# A Nanobody Against a Helical Surface of a DUF2383 Protein

The target, a DUF2383 domain-containing protein from Emticicia, poses a mixed chemical problem. Its helices display methionine, tryptophan and valine close to several carboxylates, so a binder must cover nonpolar surface while accommodating charge. All structures here are predicted, and every effect on binding is a computational judgment of the modelled interface, not a measurement.

Target: METEKIARELNYLIIHNLDAQEAYIEAAGSTASKDMRDAMLSEAEKRGSFARELQREVKALGEEVAEDVSLAAMWKNVMQGIRGWFRKPTDVRLVEECRQGDDETIVAYDTVLQLGEKFMPSSIYNIIIKQRKEIGLTYQALIKYHEQQLAH

Starting nanobody: QVQLVESGGGLVQAGASLRLSCAASGSIDYTVRYIMGWYRQAPGKQRELVAAISSSGAKTNYADSVKGRFTISRDRAKNMVYLQMNSLKPEDTAVYYCNFYRNKKGKEYQSWGQGTQVTVSS

Folding the sequences together gives this model.
Amino acid sequence: METEKIARELNYLIIHNLDAQEAYIEAAGSTASKDMRDAMLSEAEKRGSFARELQREVKALGEEVAEDVSLAAMWKNVMQGIRGWFRKPTDVRLVEECRQGDDETIVAYDTVLQLGEKFMPSSIYNIIIKQRKEIGLTYQALIKYHEQQLAH
Amino acid sequence: QVQLVESGGGLVQAGASLRLSCAASGSIDYTVRYIMGWYRQAPGKQRELVAAISSSGAKTNYADSVKGRFTISRDRAKNMVYLQMNSLKPEDTAVYYCNFYRNKKGKEYQSWGQGTQVTVSS
């Protein structure tokens, strides 16, 4: 029962990291900059590793693990009635999209951490704190990049 | 399994704003991604997707006709999805439906609300 509530929150964070991983992969595929592509792919791998770390904890609790089900296929089924114009995105736009997604991820982590240390084993709580810190570092880097580009 | 109730529709003048709400309840499976969205259907027309948002909120998309005017958002704690509709036009007149969609291991599931009427007069 308590493990079910813990697993629900962990699966929520798992989904955020898998969505972020997809977003960084999409951004890497869209940029013409090798340096940005490499940075985006590195971040995608980091988010995948965060998801896998949390998945191990859900398994250790004996609960059902959120798995990576293709979001692209689900979007295709939902989007078949929409024709969106695909503008050529600038690197500034790609970075801003990742920053906005990471803002949602940070809110998710902070919401889970606000449940407090008594909500979950301290080992799990510490994993979430460490991941949150790493995501925050990326978030600040995206903000600084965006601010540098807006000076023009 | 998932029940959706829309609210916030009404009659407004062109240029006005409305906020639609969709309350989700029932058995939401938090082990899978899901997509929530707003569709609309005007008399004599097919139902069309207006806006969609992924369960994490990281991914959104909009119909071209509403881009820049409508914003989809969510509140996980309340199991709510919202559609903020600004600068409304008479062509936005329709019944607006909330939709829940998920796919778990190839098994698709959808749920629809009853709809809420939005009427925009000139």

Residues are numbered sequentially along each chain, without an antibody numbering scheme. Each design mutates the parent sequence, meaning the best nanobody so far.

## Design 1: Y101R

Tyr101, in the binder's CDR3, lies against target Met74 and Val78 and hydrogen-bonds to Asn77. Benchmarked against the parent sequence, Y101R ranks about equally for predicted binding and is not kept. Arginine retains only the Val78 contact, suggesting that the ring and its hydrogen bond are dispensable.

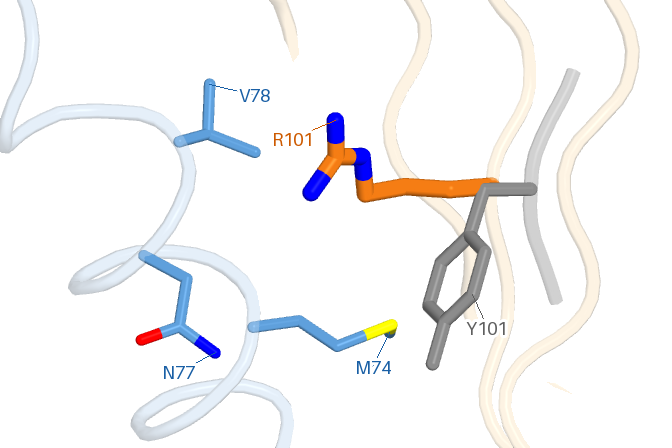
Y101R near Met74, Asn77 and Val78, with the old side chain gray, the new one orange and target residues blue. Dashes in these pictures mark polar contacts in a single prediction; the description keeps to bonds found in a majority of the models.

## Design 2: S55F

Ser55 in CDR2 grazes target Ile15. S55F leaves the modelled binder about as sticky as before, and the parent stands. Phenylalanine reaches target Tyr12 and Ile15, but covering this patch apparently adds little.

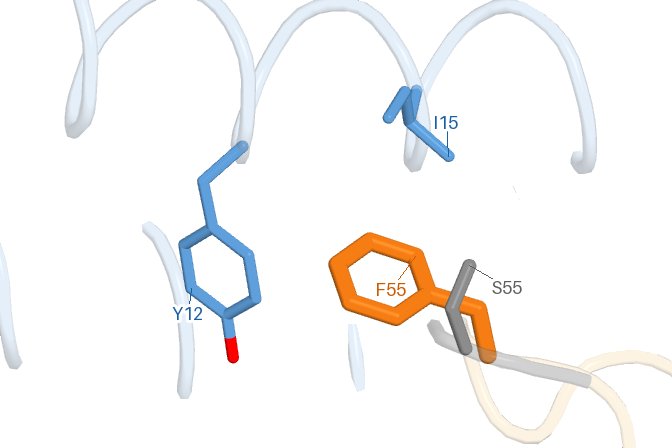
S55F beside target Tyr12 and Ile15.

## Design 3: K59F + N103Y

Lys59 in CDR2 pairs with target Glu26 and rests on Leu71 and Trp75, while Asn103 in CDR3 touches Met74. Of parent and variant, the better predicted binder is the parent. Phe59 adds contacts with target Asp19 and Ala23 but forfeits the salt bridge, and Tyr103 still meets Met74. Placing a ring among carboxylates may be costly, though neither mutation is isolated.

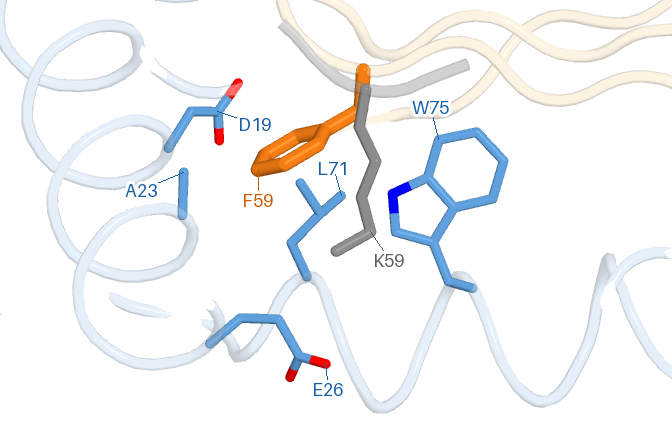
K59F among target Asp19, Ala23, Glu26, Leu71 and Trp75.

## Design 4: I35F

Ile35 in CDR1 nestles against target Met74, Trp75 and Val78. I35F renders the binder far less potent in predicted binding and is discarded. The variant cannot be placed reliably on the target, so its contacts are unknown. Plausibly, the rigid ring is too large for this space.

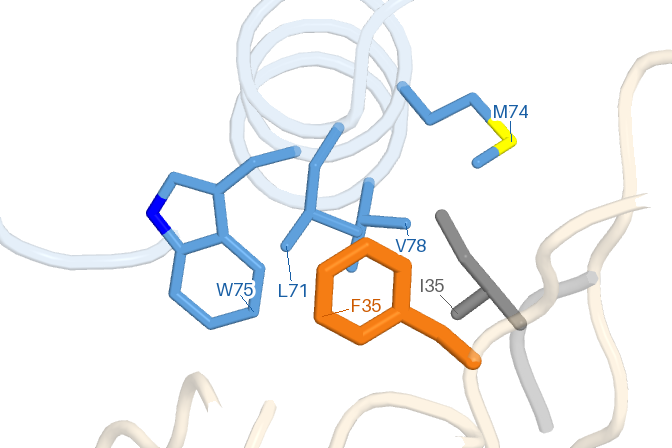
I35F with target Leu71, Met74, Trp75 and Val78.

## Design 5: Y30T + V32F

In CDR1, Tyr30 leans on target Arg8 and Val32 brushes Ile15. Against the parent sequence, Y30T + V32F ranks about level for computed binding and is set aside. Thr30 only skims target Arg8 and Ile15, while Phe32 meets Glu67. Either both changes matter little or they cancel.

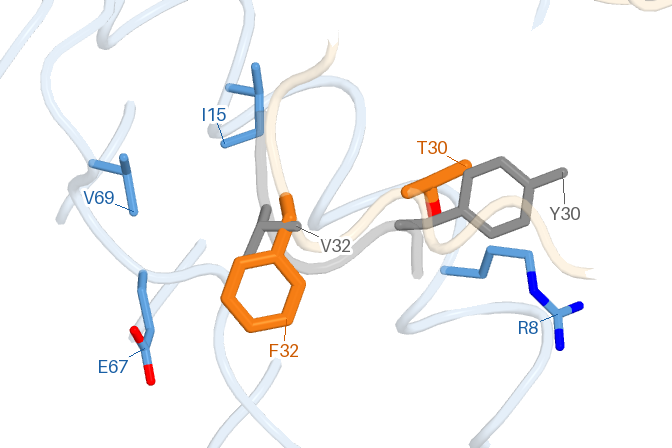
Y30T + V32F near target Arg8, Ile15, Glu67 and Val69.

## Design 6: K59R + R102I

Binder Lys59 contacts target Glu26, Leu71 and Trp75, and Arg102 in CDR3 hardly reaches Met74. K59R + R102I makes the modelled binder stickier and becomes the parent sequence.

Arg59 keeps the Glu26 salt bridge and lies on target Ala23 and Trp75, while Ile102 remains marginal. Elsewhere, binder Asp64 gains a salt bridge to target Arg87, and two others disappear. Arginine's flat guanidinium may suit a site combining an acid with an aromatic ring, but the credit belongs to the pair.

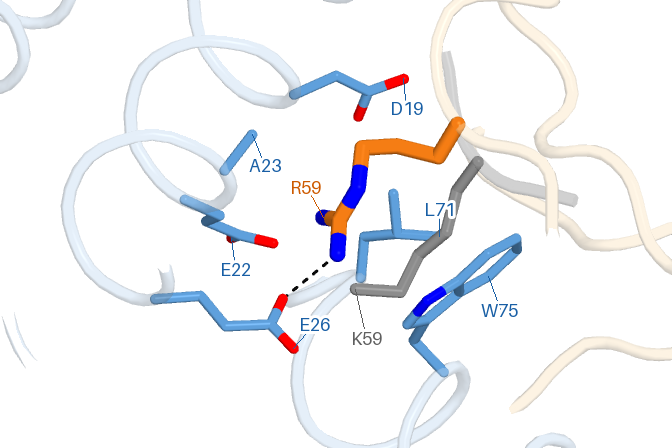
K59R among target Glu22, Ala23, Glu26 and Trp75.

## Design 7: R33Y

Arg33 in CDR1 forms salt bridges with target Asp19 and Glu22, hydrogen-bonds to the Val69 backbone, and touches Ile15, Leu18 and Leu71. Neither the parent nor R33Y is clearly the better predicted binder, so arginine stays. Tyrosine hydrogen-bonds to target Asp19 and Trp75 and covers Ile15, Leu71 and Met74, perhaps offsetting the lost ion pairs.

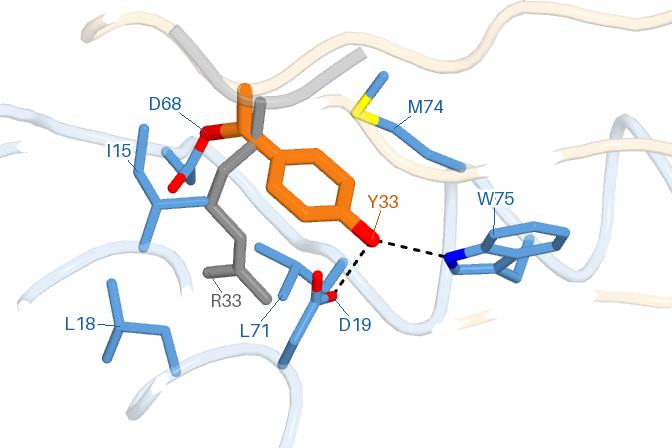
R33Y among target Ile15, Asp19, Leu71, Met74 and Trp75.

## Design 8: Y30V

In the current parent, binder Tyr30 only brushes target Tyr12 and Ile15. Y30V leaves predicted binding potency essentially unchanged and is not adopted. Valine just reaches Ile15, consistent with a peripheral position.

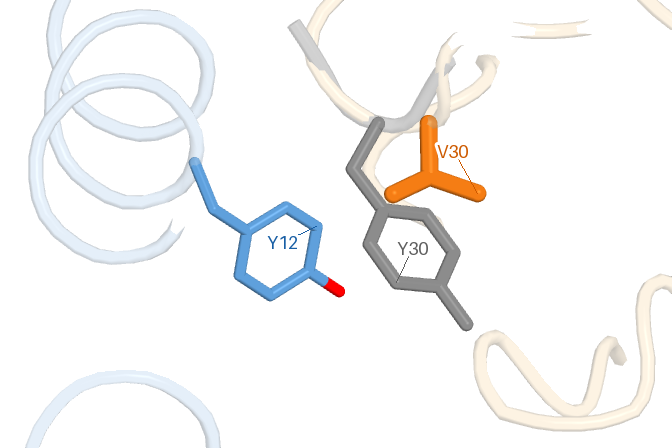
Y30V near target Tyr12.

## Design 9: R33A + R59S

Binder Arg33 and Arg59 together supply the salt bridges to target Asp19, Glu22 and Glu26. Benchmarked against the parent sequence, R33A + R59S ranks about equally for predicted binding, and the parent remains. Ala33 makes only glancing contacts, while Ser59 touches and hydrogen-bonds to target Trp75. These salt bridges may yield little net benefit, since pairing charges also strips them of water.

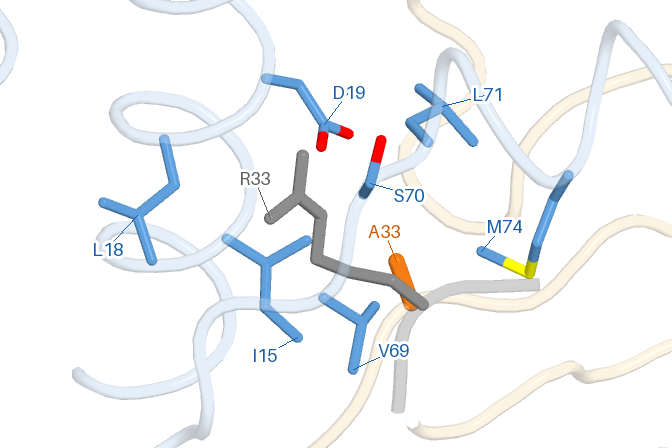
R33A among target Ile15, Asp19, Val69 and Met74.

## Design 10: R59Q

Binder Arg59 spans target Ala23, Trp75 and Glu26. R59Q renders the modelled binder less sticky and is dropped. Glutamine touches target Leu71 and hydrogen-bonds to Trp75, but the Glu26 salt bridge goes, as does the one between binder Asp64 and target Arg87. Because serine is tolerated alongside R33A, lost charge at position 59 is an incomplete explanation.

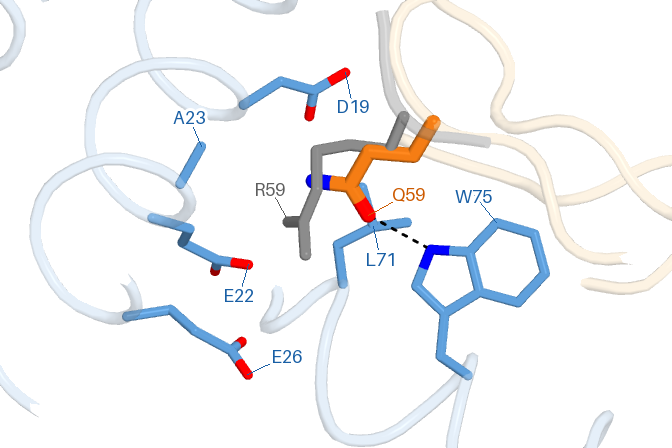
R59Q among target Ala23, Glu26, Leu71 and Trp75.

## Design 11: I35E + Y101F

Binder Ile35 fits against target Leu71, Met74, Trp75 and Val78, while Tyr101 contacts Met74, Asn77 and Val78. Of the two sequences, the parent is by far the better predicted binder and is retained. Glu35 is left almost out of contact, and Phe101 keeps only Met74. As position 101 tolerates arginine, the likelier cause is a carboxylate facing nonpolar surface, although I35E is not tested alone.

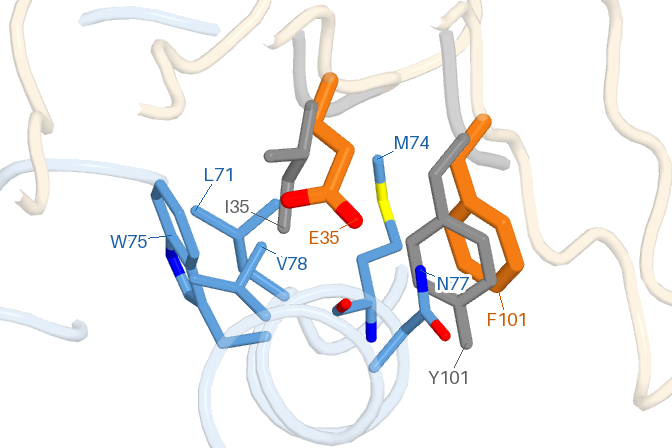
I35E + Y101F against target Leu71, Met74, Trp75, Asn77 and Val78.

## Design 12: A52V

Ala52 in CDR2 touches target Trp75. A52V renders the binder more potent in predicted binding and becomes the parent sequence. Valine keeps Trp75 and also reaches Val78. Its two extra carbons probably fill space on the hydrophobic patch that binder Ile35 also covers.

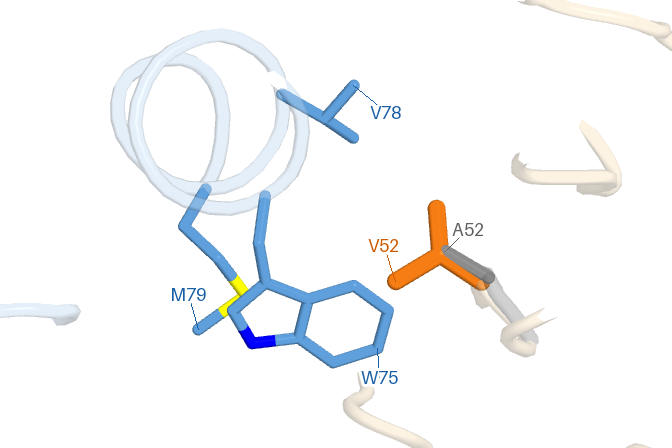
A52V beside target Trp75, Val78 and Met79.

## Design 13: S56R + K105S

Ser56 in CDR2 sits on target Ile15 and His16 and hydrogen-bonds to Asp19, while Lys105 in CDR3 grazes Glu67. Against the parent sequence, S56R + K105S ranks far lower for computed binding and is abandoned.

Ser105 gains a hydrogen bond to target Glu67. Arg56 still touches Ile15 and His16, but neither it nor binder Ser54 now bonds to Asp19. A bulky arginine may disturb this close polar fit, though the mutations are not separated.

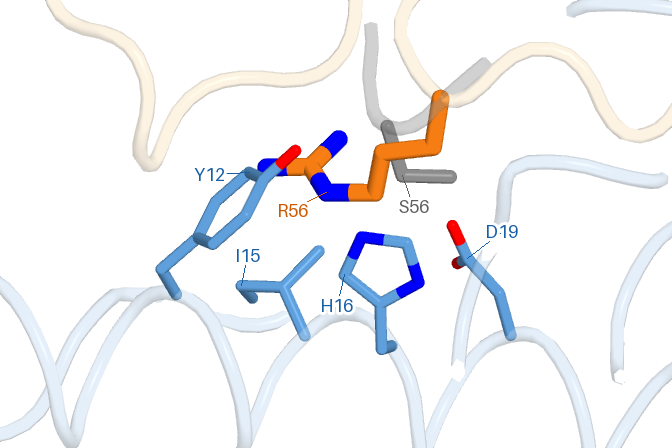
S56R near target Tyr12, Ile15, His16 and Asp19.

## Design 14: A58V

Ala58 in CDR2 contacts target Gly101. A58V makes the modelled binder stickier and is carried forward. Valine adds target His16, Asp19 and Ala20. The small target residues Ala20 and Gly101 probably leave a hollow that a branched side chain fills better than a methyl group.

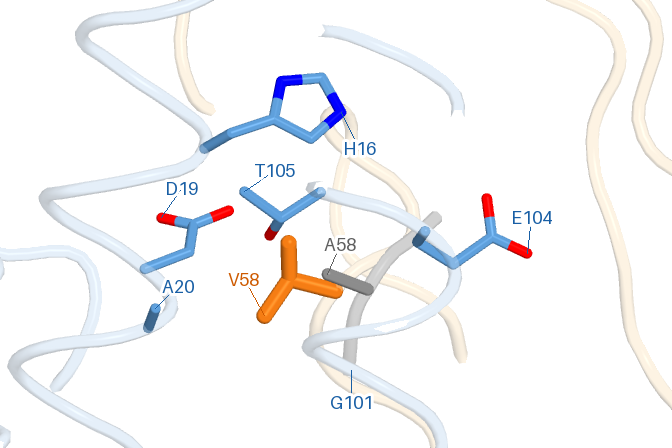
A58V among target His16, Asp19, Ala20 and Gly101.

## Design 15: Y101E

Binder Tyr101 still lies on target Met74 and Val78, hydrogen-bonded to Asn77. Neither the parent nor Y101E emerges as the better predicted binder, so tyrosine stays. Glutamate retains only Met74. Tolerance of either charge suggests a position open to solvent.

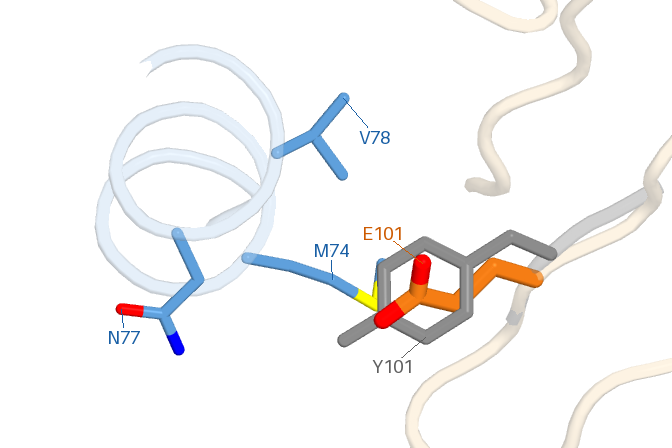
Y101E near target Met74, Asn77 and Val78.

## What the target asks of a binder

The best design combines A52V + A58V + K59R + R102I and ranks far above the starting nanobody for predicted binding.

Final nanobody: QVQLVESGGGLVQAGASLRLSCAASGSIDYTVRYIMGWYRQAPGKQRELVAVISSSGVRTNYADSVKGRFTISRDRAKNMVYLQMNSLKPEDTAVYYCNFYINKKGKEYQSWGQGTQVTVSS

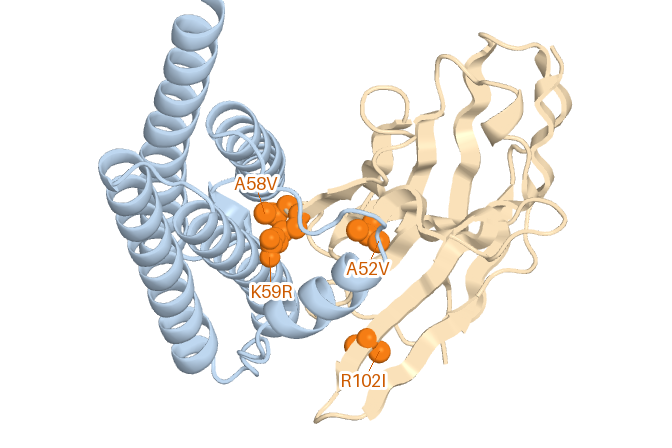
The final complex, with the target pale blue, the binder pale orange and the mutated side chains as orange spheres.

The predictions favor compact, branched hydrocarbon side chains at the core. Binder Ile35 and Val52 cover the target patch around Trp75 and Val78, and Val58 sits by Ala20 and Gly101. They also favor keeping binder Ser54 and Ser56 hydrogen-bonded to target Asp19, and Arg59 against Trp75 and Glu26, although that arginine's benefit is seen only together with R102I.

Binder positions 30, 33, 55 and 101 accept the substitutions tried, so a prominent contact need not be essential. The predictions disfavor phenylalanine at 35 and glutamine at 59. On the weaker evidence of paired mutations, they also caution against glutamate at 35, arginine at 56 and phenylalanine at 59.